# A nanobody against a Pseudomonas HEAT repeat protein

A lone phenylalanine is the only aromatic residue in this target, a HEAT repeat domain-containing protein from the Pseudomonas syringae group. It sits on the first helix among small hydrophobic side chains, with acidic residues nearby. The binder is a 120-residue nanobody. All structures here, and the direction of every change in binding, are computed predictions that no experiment has confirmed.

Target sequence: MSDPNGENFLLVIATDPNSSEARKIAAIKGLGELGSQEALDALLELGAQAGDDPATLAAIEAVGRASRSPEKA

Starting nanobody: QVQLQESGGGLVQAGGSLRLSCAASGSSFYIRSMDWDRQAPGKQRELVATITSFGSTNYADSVKGRFTISRDNAKNTVYLQMNSLKPEDTAVYYCNALIALPYEPSRNYWGQGTQVTVSS

Structure prediction before any mutation:
Amino acid sequence: MSDPNGENFLLVIATDPNSSEARKIAAIKGLGELGSQEALDALLELGAQAGDDPATLAAIEAVGRASRSPEKA
Amino acid sequence: QVQLQESGGGLVQAGGSLRLSCAASGSSFYIRSMDWDRQAPGKQRELVATITSFGSTNYADSVKGRFTISRDNAKNTVYLQMNSLKPEDTAVYYCNALIALPYEPSRNYWGQGTQVTVSS
């Protein structure tokens, strides 16, 4: 199980409407590498949004990474 | 800090409907899950409905088919649609959320409650 504080940080940044696009994309990539169930759930929701915003596209890409077997600490 | 505010309670006749809202406000947070609980006078608080971050829902047997929980992530708001209300649904309804914060472990937050009174 990944560190909850790191996961919380990434989840908050990726979904906060006040985060800049660059910060959202960085957090989304981090969620993809983290690969926890909560990270995957968040990425699926972010990637399901309409439009081709860079953050949405990043979330779609990160789903593939997050869908592999969870990384071990 | 994060605050939860319930609204939508009130007095309604049996068979009527109400929609409760629970809005989360503050800066830099993520809602992991949200519950609606209720407490009738002289009774223990009971779970009514829950919704997870992925949208999975669960309901108390006493409200299945009558109540629907939903969320609007853009507004950080969770709703409880209550149909076919009965006098036994009379209670204070509380929302409670498991909230992720960027520099702290996740914490539960509770609202102050909203009164629902169903007259016969």
């Amino acid at each position: 199980m990944s560190d909850p504080n790191g996961e919380n940080f990434l989840l908050v940044i990726a979904t906060d409407p006040n985060s800049s696009e660059a910060r959202k994309i960085a957090a989304i990539k981090g969620l993809g590498e983290l690969g926890s169930q909560e990270a995957l759930d968040a990425l699926l929701e972010l990637g399901a949004q309409a439009g081709d915003d860079p953050a949405t596209l990043a979330a779609i890409e990160a789903v593939g990474r997050a869908s592999r077997s969870p990384e071990k600490a | 800090q994060v605050q939860l505010q319930e609204s939508g309670g009130g007095l309604v006749q049996a068979g009527g409907s109400l929609r409760l809202s629970c809005a989360a406000s503050g800066s830099s947070f993520y809602i992991r899950s949200m519950d609606w609980d209720r407490q009738a006078p002289g009774k223990q608080r009971e779970l009514v409905a829950t919704i997870t971050s992925f949208g999975s829902t669960n309901y108390a047997d006493s409200v299945k088919g009558r109540f629907t929980i939903s969320r609007d992530n853009a507004k950080n708001t969770v709703y409880l649609q209550m149909n076919s209300l009965k006098p036994e649904d009379t209670a204070v309804y509380y929302c409670n959320a498991l909230i992720a914060l960027p520099y702290e472990p996740s914490r539960n937050y509770w609202g102050q409650g909203t009164q629902v009174t169903v007259s016969s």

Numbering runs sequentially along each chain and follows no antibody scheme. At the outset, the nanobody's Tyr30 in CDR1 lies against the target's Leu11, Val12, Thr15 and Glu38, while Arg32 pairs with the target's Glu7 and Glu38. In CDR2, Phe54 rests on Asp41 and Leu44 of a second target helix. CDR3 covers the target's Asn8, Phe9 and Val12. Each design is built on the best one so far, the baseline, and compared with it.

## CDR3 and the first helix

P102I is predicted to be neutral. The binder's Pro102 packs on the target's Val12, and isoleucine extends that contact to Phe9 and Ile13. Binder Ser28 also gains a backbone hydrogen bond with the target's Asp16. A branched aliphatic side chain suits this greasy patch, but the wider coverage brings no advantage here, and the baseline stays.

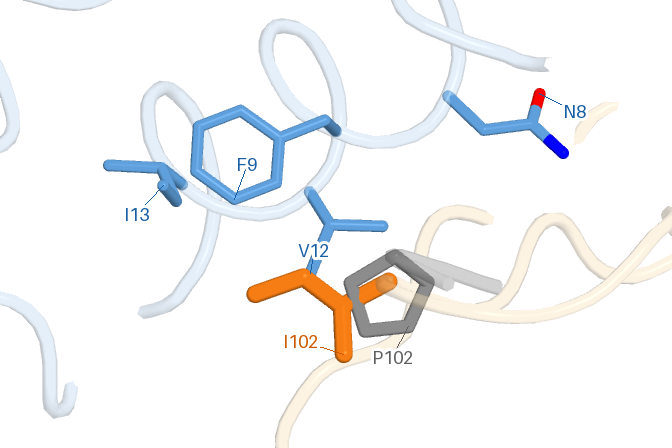
P102I beside the target's Asn8, Phe9, Val12 and Ile13, with the old side chain in gray, the new one in orange and target residues in blue. Each close-up shows one of several predicted models, with close polar atoms joined by dashes; the text follows the consensus of the predictions, so the two can differ.

The pair E104S+P105G is also predicted to be neutral and is set aside. Position 104 makes a backbone hydrogen bond with the target's Asn8 whether it holds glutamate or serine. Pro105 only grazes the target's Asn5 and Asn8, whereas glycine forms a backbone hydrogen bond with Asn5.

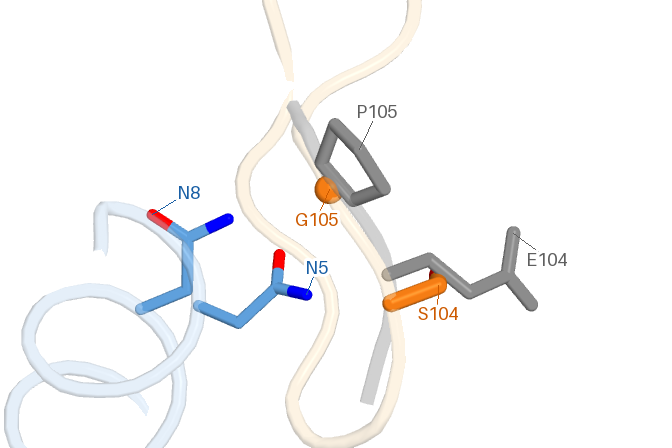
E104S+P105G with the target's Asn5 and Asn8.

## CDR2 and the acidic surface

For S56R+P105G, the prediction is no real change. Ser56 in CDR2 has no steady partner, while arginine reaches the target's Asp41 and forms a salt bridge. Gly105 merely brushes the target's Asn8 this time. The charges match, but an exposed ion pair competes with water and may be worth little alone. The starting design remains the baseline.

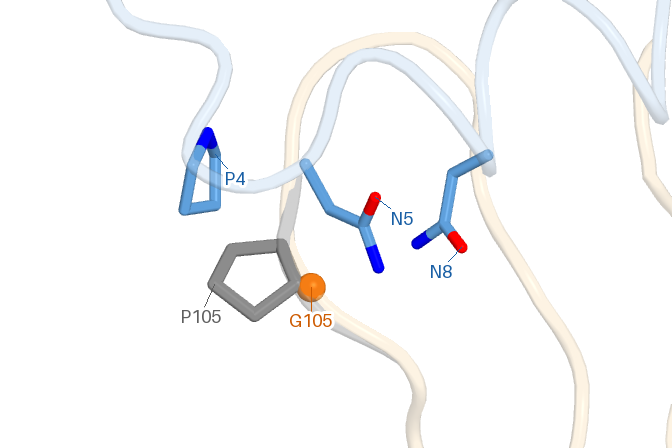
P105G near the target's Pro4, Asn5 and Asn8.

T52K+E104S is predicted to be beneficial and becomes the baseline. Neither threonine nor lysine at CDR2 position 52 holds a steady contact, and Ser104 keeps the backbone bond to the target's Asn8. The new interactions lie elsewhere: the target's Asp3 gains a salt bridge from Arg32 and a hydrogen bond from Ser106. Both swaps make the binder more positive, which plausibly suits so acidic a site, though this design cannot divide the credit between them.

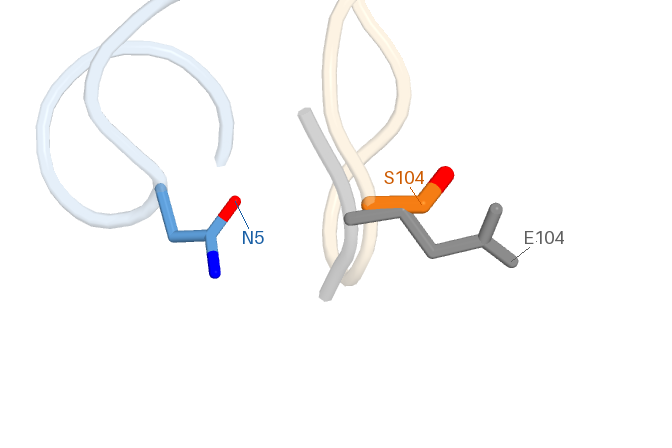
E104S and the target's Asn5.

## Where CDR1 and CDR2 meet the two helices

F29Y+S53T is inferior by the score and is dropped. Phe29 in CDR1 skims the target's Val12 and Thr15, and tyrosine skims only Val12. In CDR2, Ser53 hydrogen-bonds to the target's Glu38, but threonine loses that bond and just brushes Glu45. The Ser106 bond to the target's Asp3 goes too. Threonine's extra methyl may fit poorly here, although the tyrosine could equally be responsible.

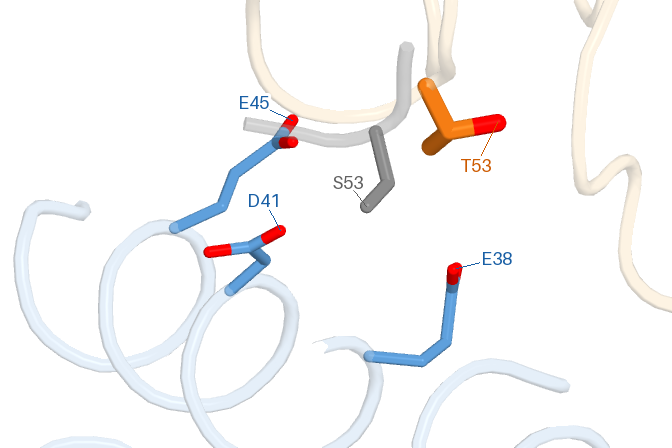
S53T among the target's Glu38, Asp41 and Glu45.

The triple swap F29W+Y30P+F54M is predicted to be strongly deleterious. The model can no longer place the nanobody with confidence, so there are no new contacts to read. The swaps remove the Tyr30 ring from the target's Leu11, Val12 and Thr15, its hydroxyl from Glu38, and the Phe54 ring from Asp41 and Leu44. They also add bulk at the marginal position 29. Losing two packing aromatics is a likely cause, but no single swap can be blamed, and none is kept.

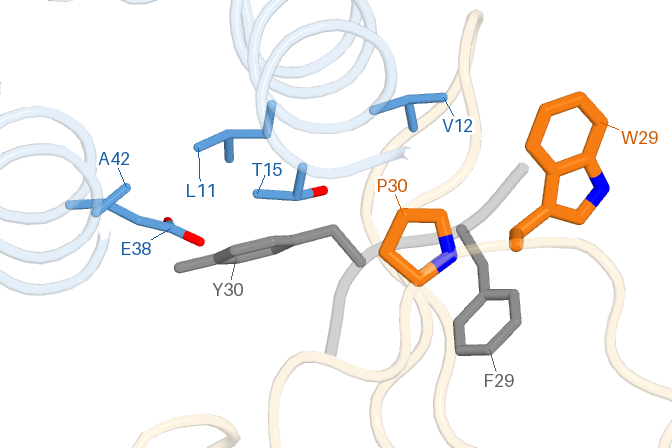
Y30P and F29W with the target's Leu11, Val12, Thr15, Glu38 and Ala42.

## The rim of the site

S28N+S56R+P105G is predicted to be helpful, and all three swaps enter the baseline. In CDR1, Asn28 gives up the serine's hydrogen bond to the target's Asp16 and only grazes that residue and Val12. Arg56, replacing a serine with no steady contact, both lies against the target's Asp41 and pairs with its charge. Gly105, like the proline, touches the target's N-terminal end lightly.

The surrounding contacts shift as well. Binder Ser53 now packs on Asp41, Pro102 packs on Phe9, and Leu101 makes a backbone bond with Asn8. Meanwhile Tyr30 loses its bond to Glu38, and Arg32 and Ser106 both release Asp3. Since S56R+P105G was neutral earlier, the gain may come from Asn28, from the presence of Lys52 and Ser104, or from the combination.

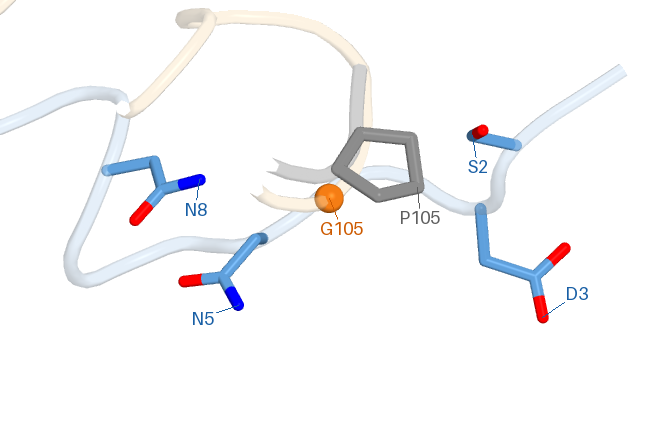
P105G alongside the target's Ser2, Asp3, Asn5 and Asn8.

## Around the target's Asn8

R32Y is predicted to be very harmful and is discarded. Arg32 in CDR1 forms a salt bridge with the target's Glu7 and a hydrogen bond with Asn8, and with tyrosine the complex has no reliable arrangement. A neutral, rigid ring cannot stand in for a flexible, charged hydrogen-bond donor, so the arginine appears to be an anchor.

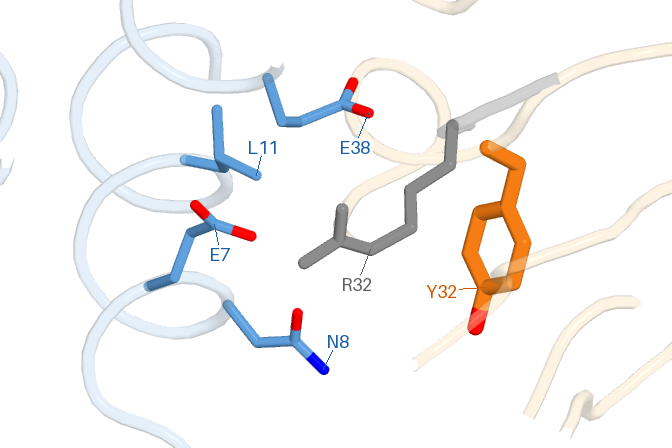
R32Y laid onto the earlier design's pose, with the target's Glu7, Asn8, Leu11 and Glu38.

With A100K, the predicted effect is severely deleterious. Ala100 in CDR3 sits against the target's Asn8, and the lysine variant cannot be placed convincingly. There is probably room for little more than a methyl group, so even a positive charge near acidic residues does not help. Alanine stays.

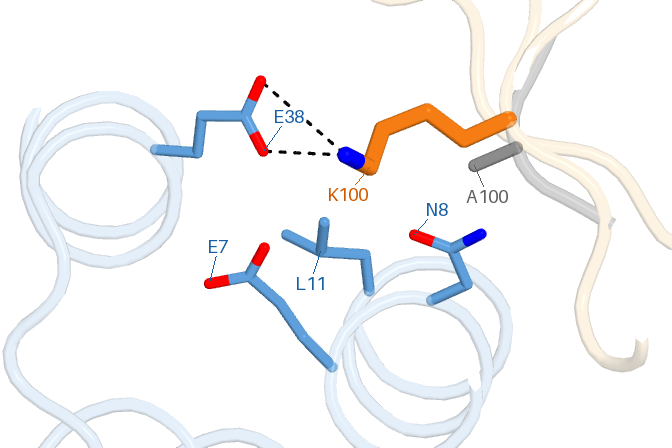
A100K with the target's Glu7, Asn8, Leu11 and Glu38.

## CDR3 from the N-terminal tail to Phe9

The reversion S104E is predicted to be harmless, and the baseline keeps its serine. Glutamate loses the backbone bond to the target's Asn8 and only skims Ser2 and Asp3. That bond therefore looks dispensable. The result also hints that Lys52 mattered more than Ser104 in the earlier gain, though the background has since changed.

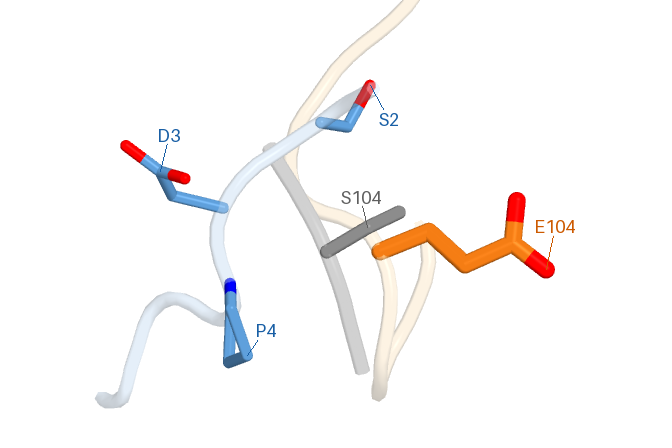
S104E near the target's Ser2, Asp3 and Pro4.

S104G is predicted to be deleterious and is not kept. Gly104 also loses the backbone bond, making only faint contact with the target's Asn5 and Asn8. Yet Gly105 picks up a bond to Asn8, and Tyr30 packs on and hydrogen-bonds to Glu38, so the contacts do not explain the decline. Two consecutive glycines may leave the loop too flexible, a problem that neither serine nor glutamate would pose.

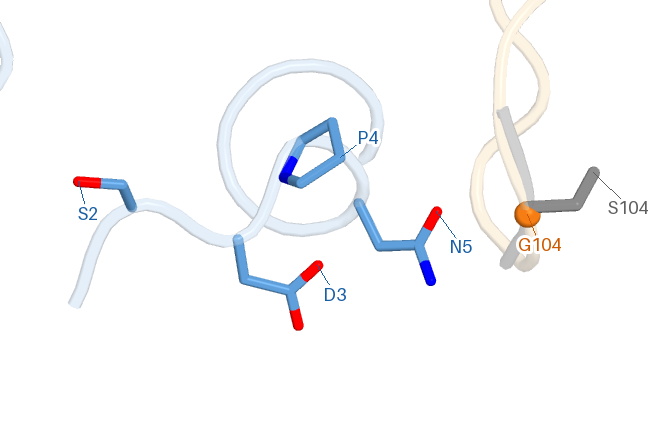
S104G with the target's Ser2, Asp3, Pro4 and Asn5.

On the current baseline, P102I is superior by the score and is carried forward. Proline and isoleucine both pack on the target's Phe9 and Val12, so the gain involves no new partner. Isoleucine may fill the patch better, or the loop may accommodate it differently now that positions 104 and 105 have changed. The same swap was neutral in the starting design, so its value evidently depends on context.

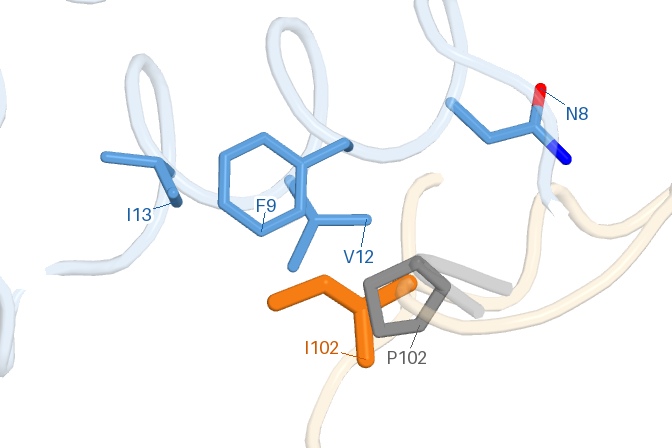
P102I against the target's Asn8, Phe9, Val12 and Ile13.

## Aromatic side chains and their neighbors

Y30W is predicted to be strongly harmful, and tyrosine is retained. Tryptophan still packs on the target's Leu11 and Thr15 but loses Val12. Although Arg32 gains packing on Glu38, CDR2 loosens: Ser53 and Arg56 no longer pack on Asp41, and Phe54 loses a backbone bond with Glu45. The larger ring seems to disturb the fit across both target helices.

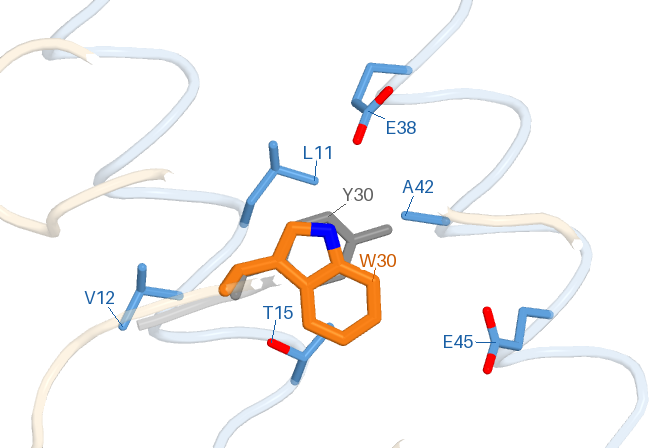
Y30W among the target's Leu11, Val12, Thr15, Glu38, Ala42 and Glu45.

F29I+S53G comes out neutral in the prediction, leaving the baseline unchanged. Ile29 brushes the target's Val12 just as phenylalanine does. Gly53 gives up the serine's packing on Asp41 and only grazes it and Glu45. Elsewhere, framework Arg71 gains a salt bridge with Glu45, and Gly105 a backbone bond with Asn8, which may compensate. Position 29 apparently needs no ring, and position 53 can do without a side chain, at least in this pairing.

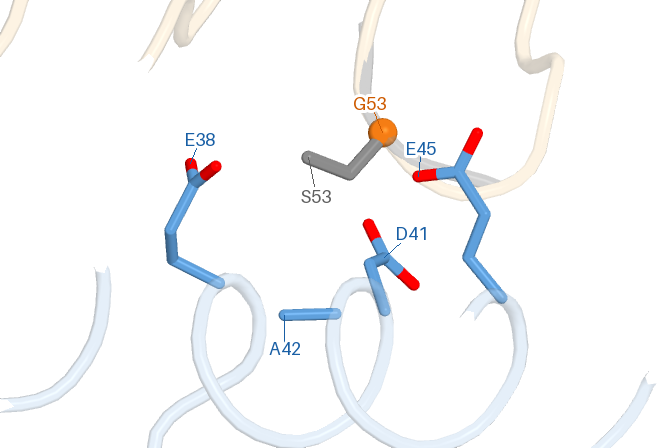
S53G with the target's Glu38, Asp41, Ala42 and Glu45.

The prediction for Y103G is sharply deleterious, so it is dropped. Tyr103 in CDR3 packs on the target's Phe9, and glycine has no lasting contact at all. Ile102 extends to Ile13 and Gly105 makes a backbone bond with Asn5, but these do not make up the loss. The ring-to-ring packing is probably important, though glycine may also loosen the loop.

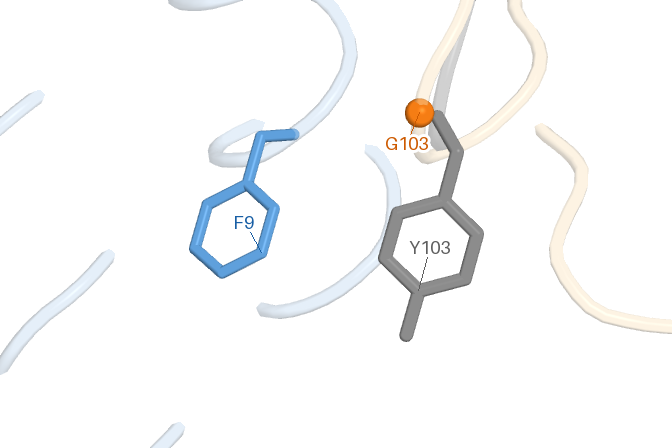
Y103G opposite the target's Phe9.

Y30W+R56G+S104D is far inferior by the score and is not adopted. Trp30 again misses the target's Val12, and Gly56 loses both the packing and the salt bridge with Asp41. Asp104 keeps the backbone bond to Asn8. As before, Ser53 comes off Asp41 and Phe54 loses its bond to Glu45. Y30W alone produces a large drop, so this design says little about the other two swaps.

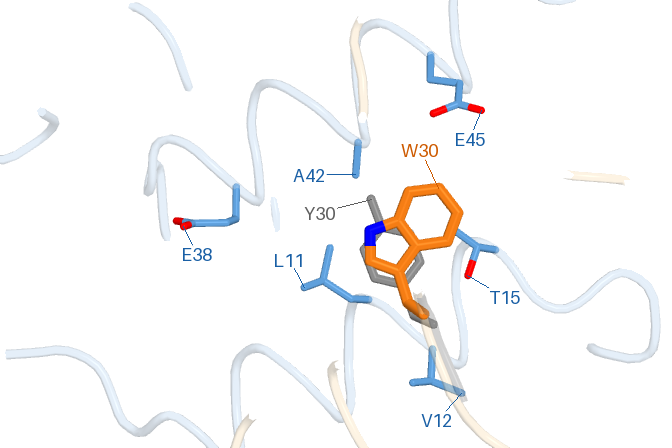
Y30W beside the target's Leu11, Val12, Thr15, Glu38, Ala42 and Glu45.

## What this target wants

The best design overall carries S28N+T52K+S56R+P102I+E104S+P105G. It is predicted to be far superior to the start, with moderate confidence in the modelled interface.

Final nanobody: QVQLQESGGGLVQAGGSLRLSCAASGSNFYIRSMDWDRQAPGKQRELVATIKSFGRTNYADSVKGRFTISRDNAKNTVYLQMNSLKPEDTAVYYCNALIALIYSGSRNYWGQGTQVTVSS

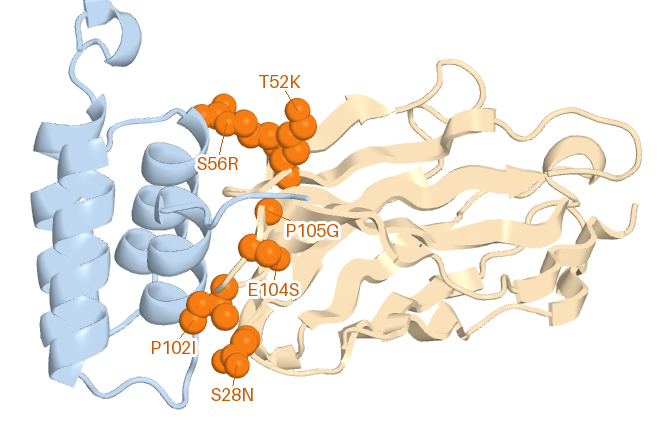
The final complex, with the target in pale blue, the binder in pale orange and the side chains that differ from the start as orange spheres.

The predictions favor a closely fitted hydrophobic cover for the target's first helix: Tyr30 on Leu11, Val12 and Thr15, the Tyr103 ring on Phe9, and, in the final loop, aliphatic Ile102 on Phe9 and Val12. Around the target's Asn8 they favor a small side chain at binder position 100, with hydrogen bonds from Ser106 and the CDR3 backbone. Arg32 should stay, pairing with the target's Glu7 and Glu38.

On the second helix, the favored design has Phe54 on the target's Asp41 and Leu44, Arg56 paired with Asp41, and framework Asn73 bonded to Glu45, although none of these is tested in isolation. Added positive charge seems welcome at the periphery, at positions 52 and 56. The predictions argue against a larger ring at 30, losing the arginine at 32, a long side chain at 100, removing the ring at 103, and glycine at 104 next to Gly105.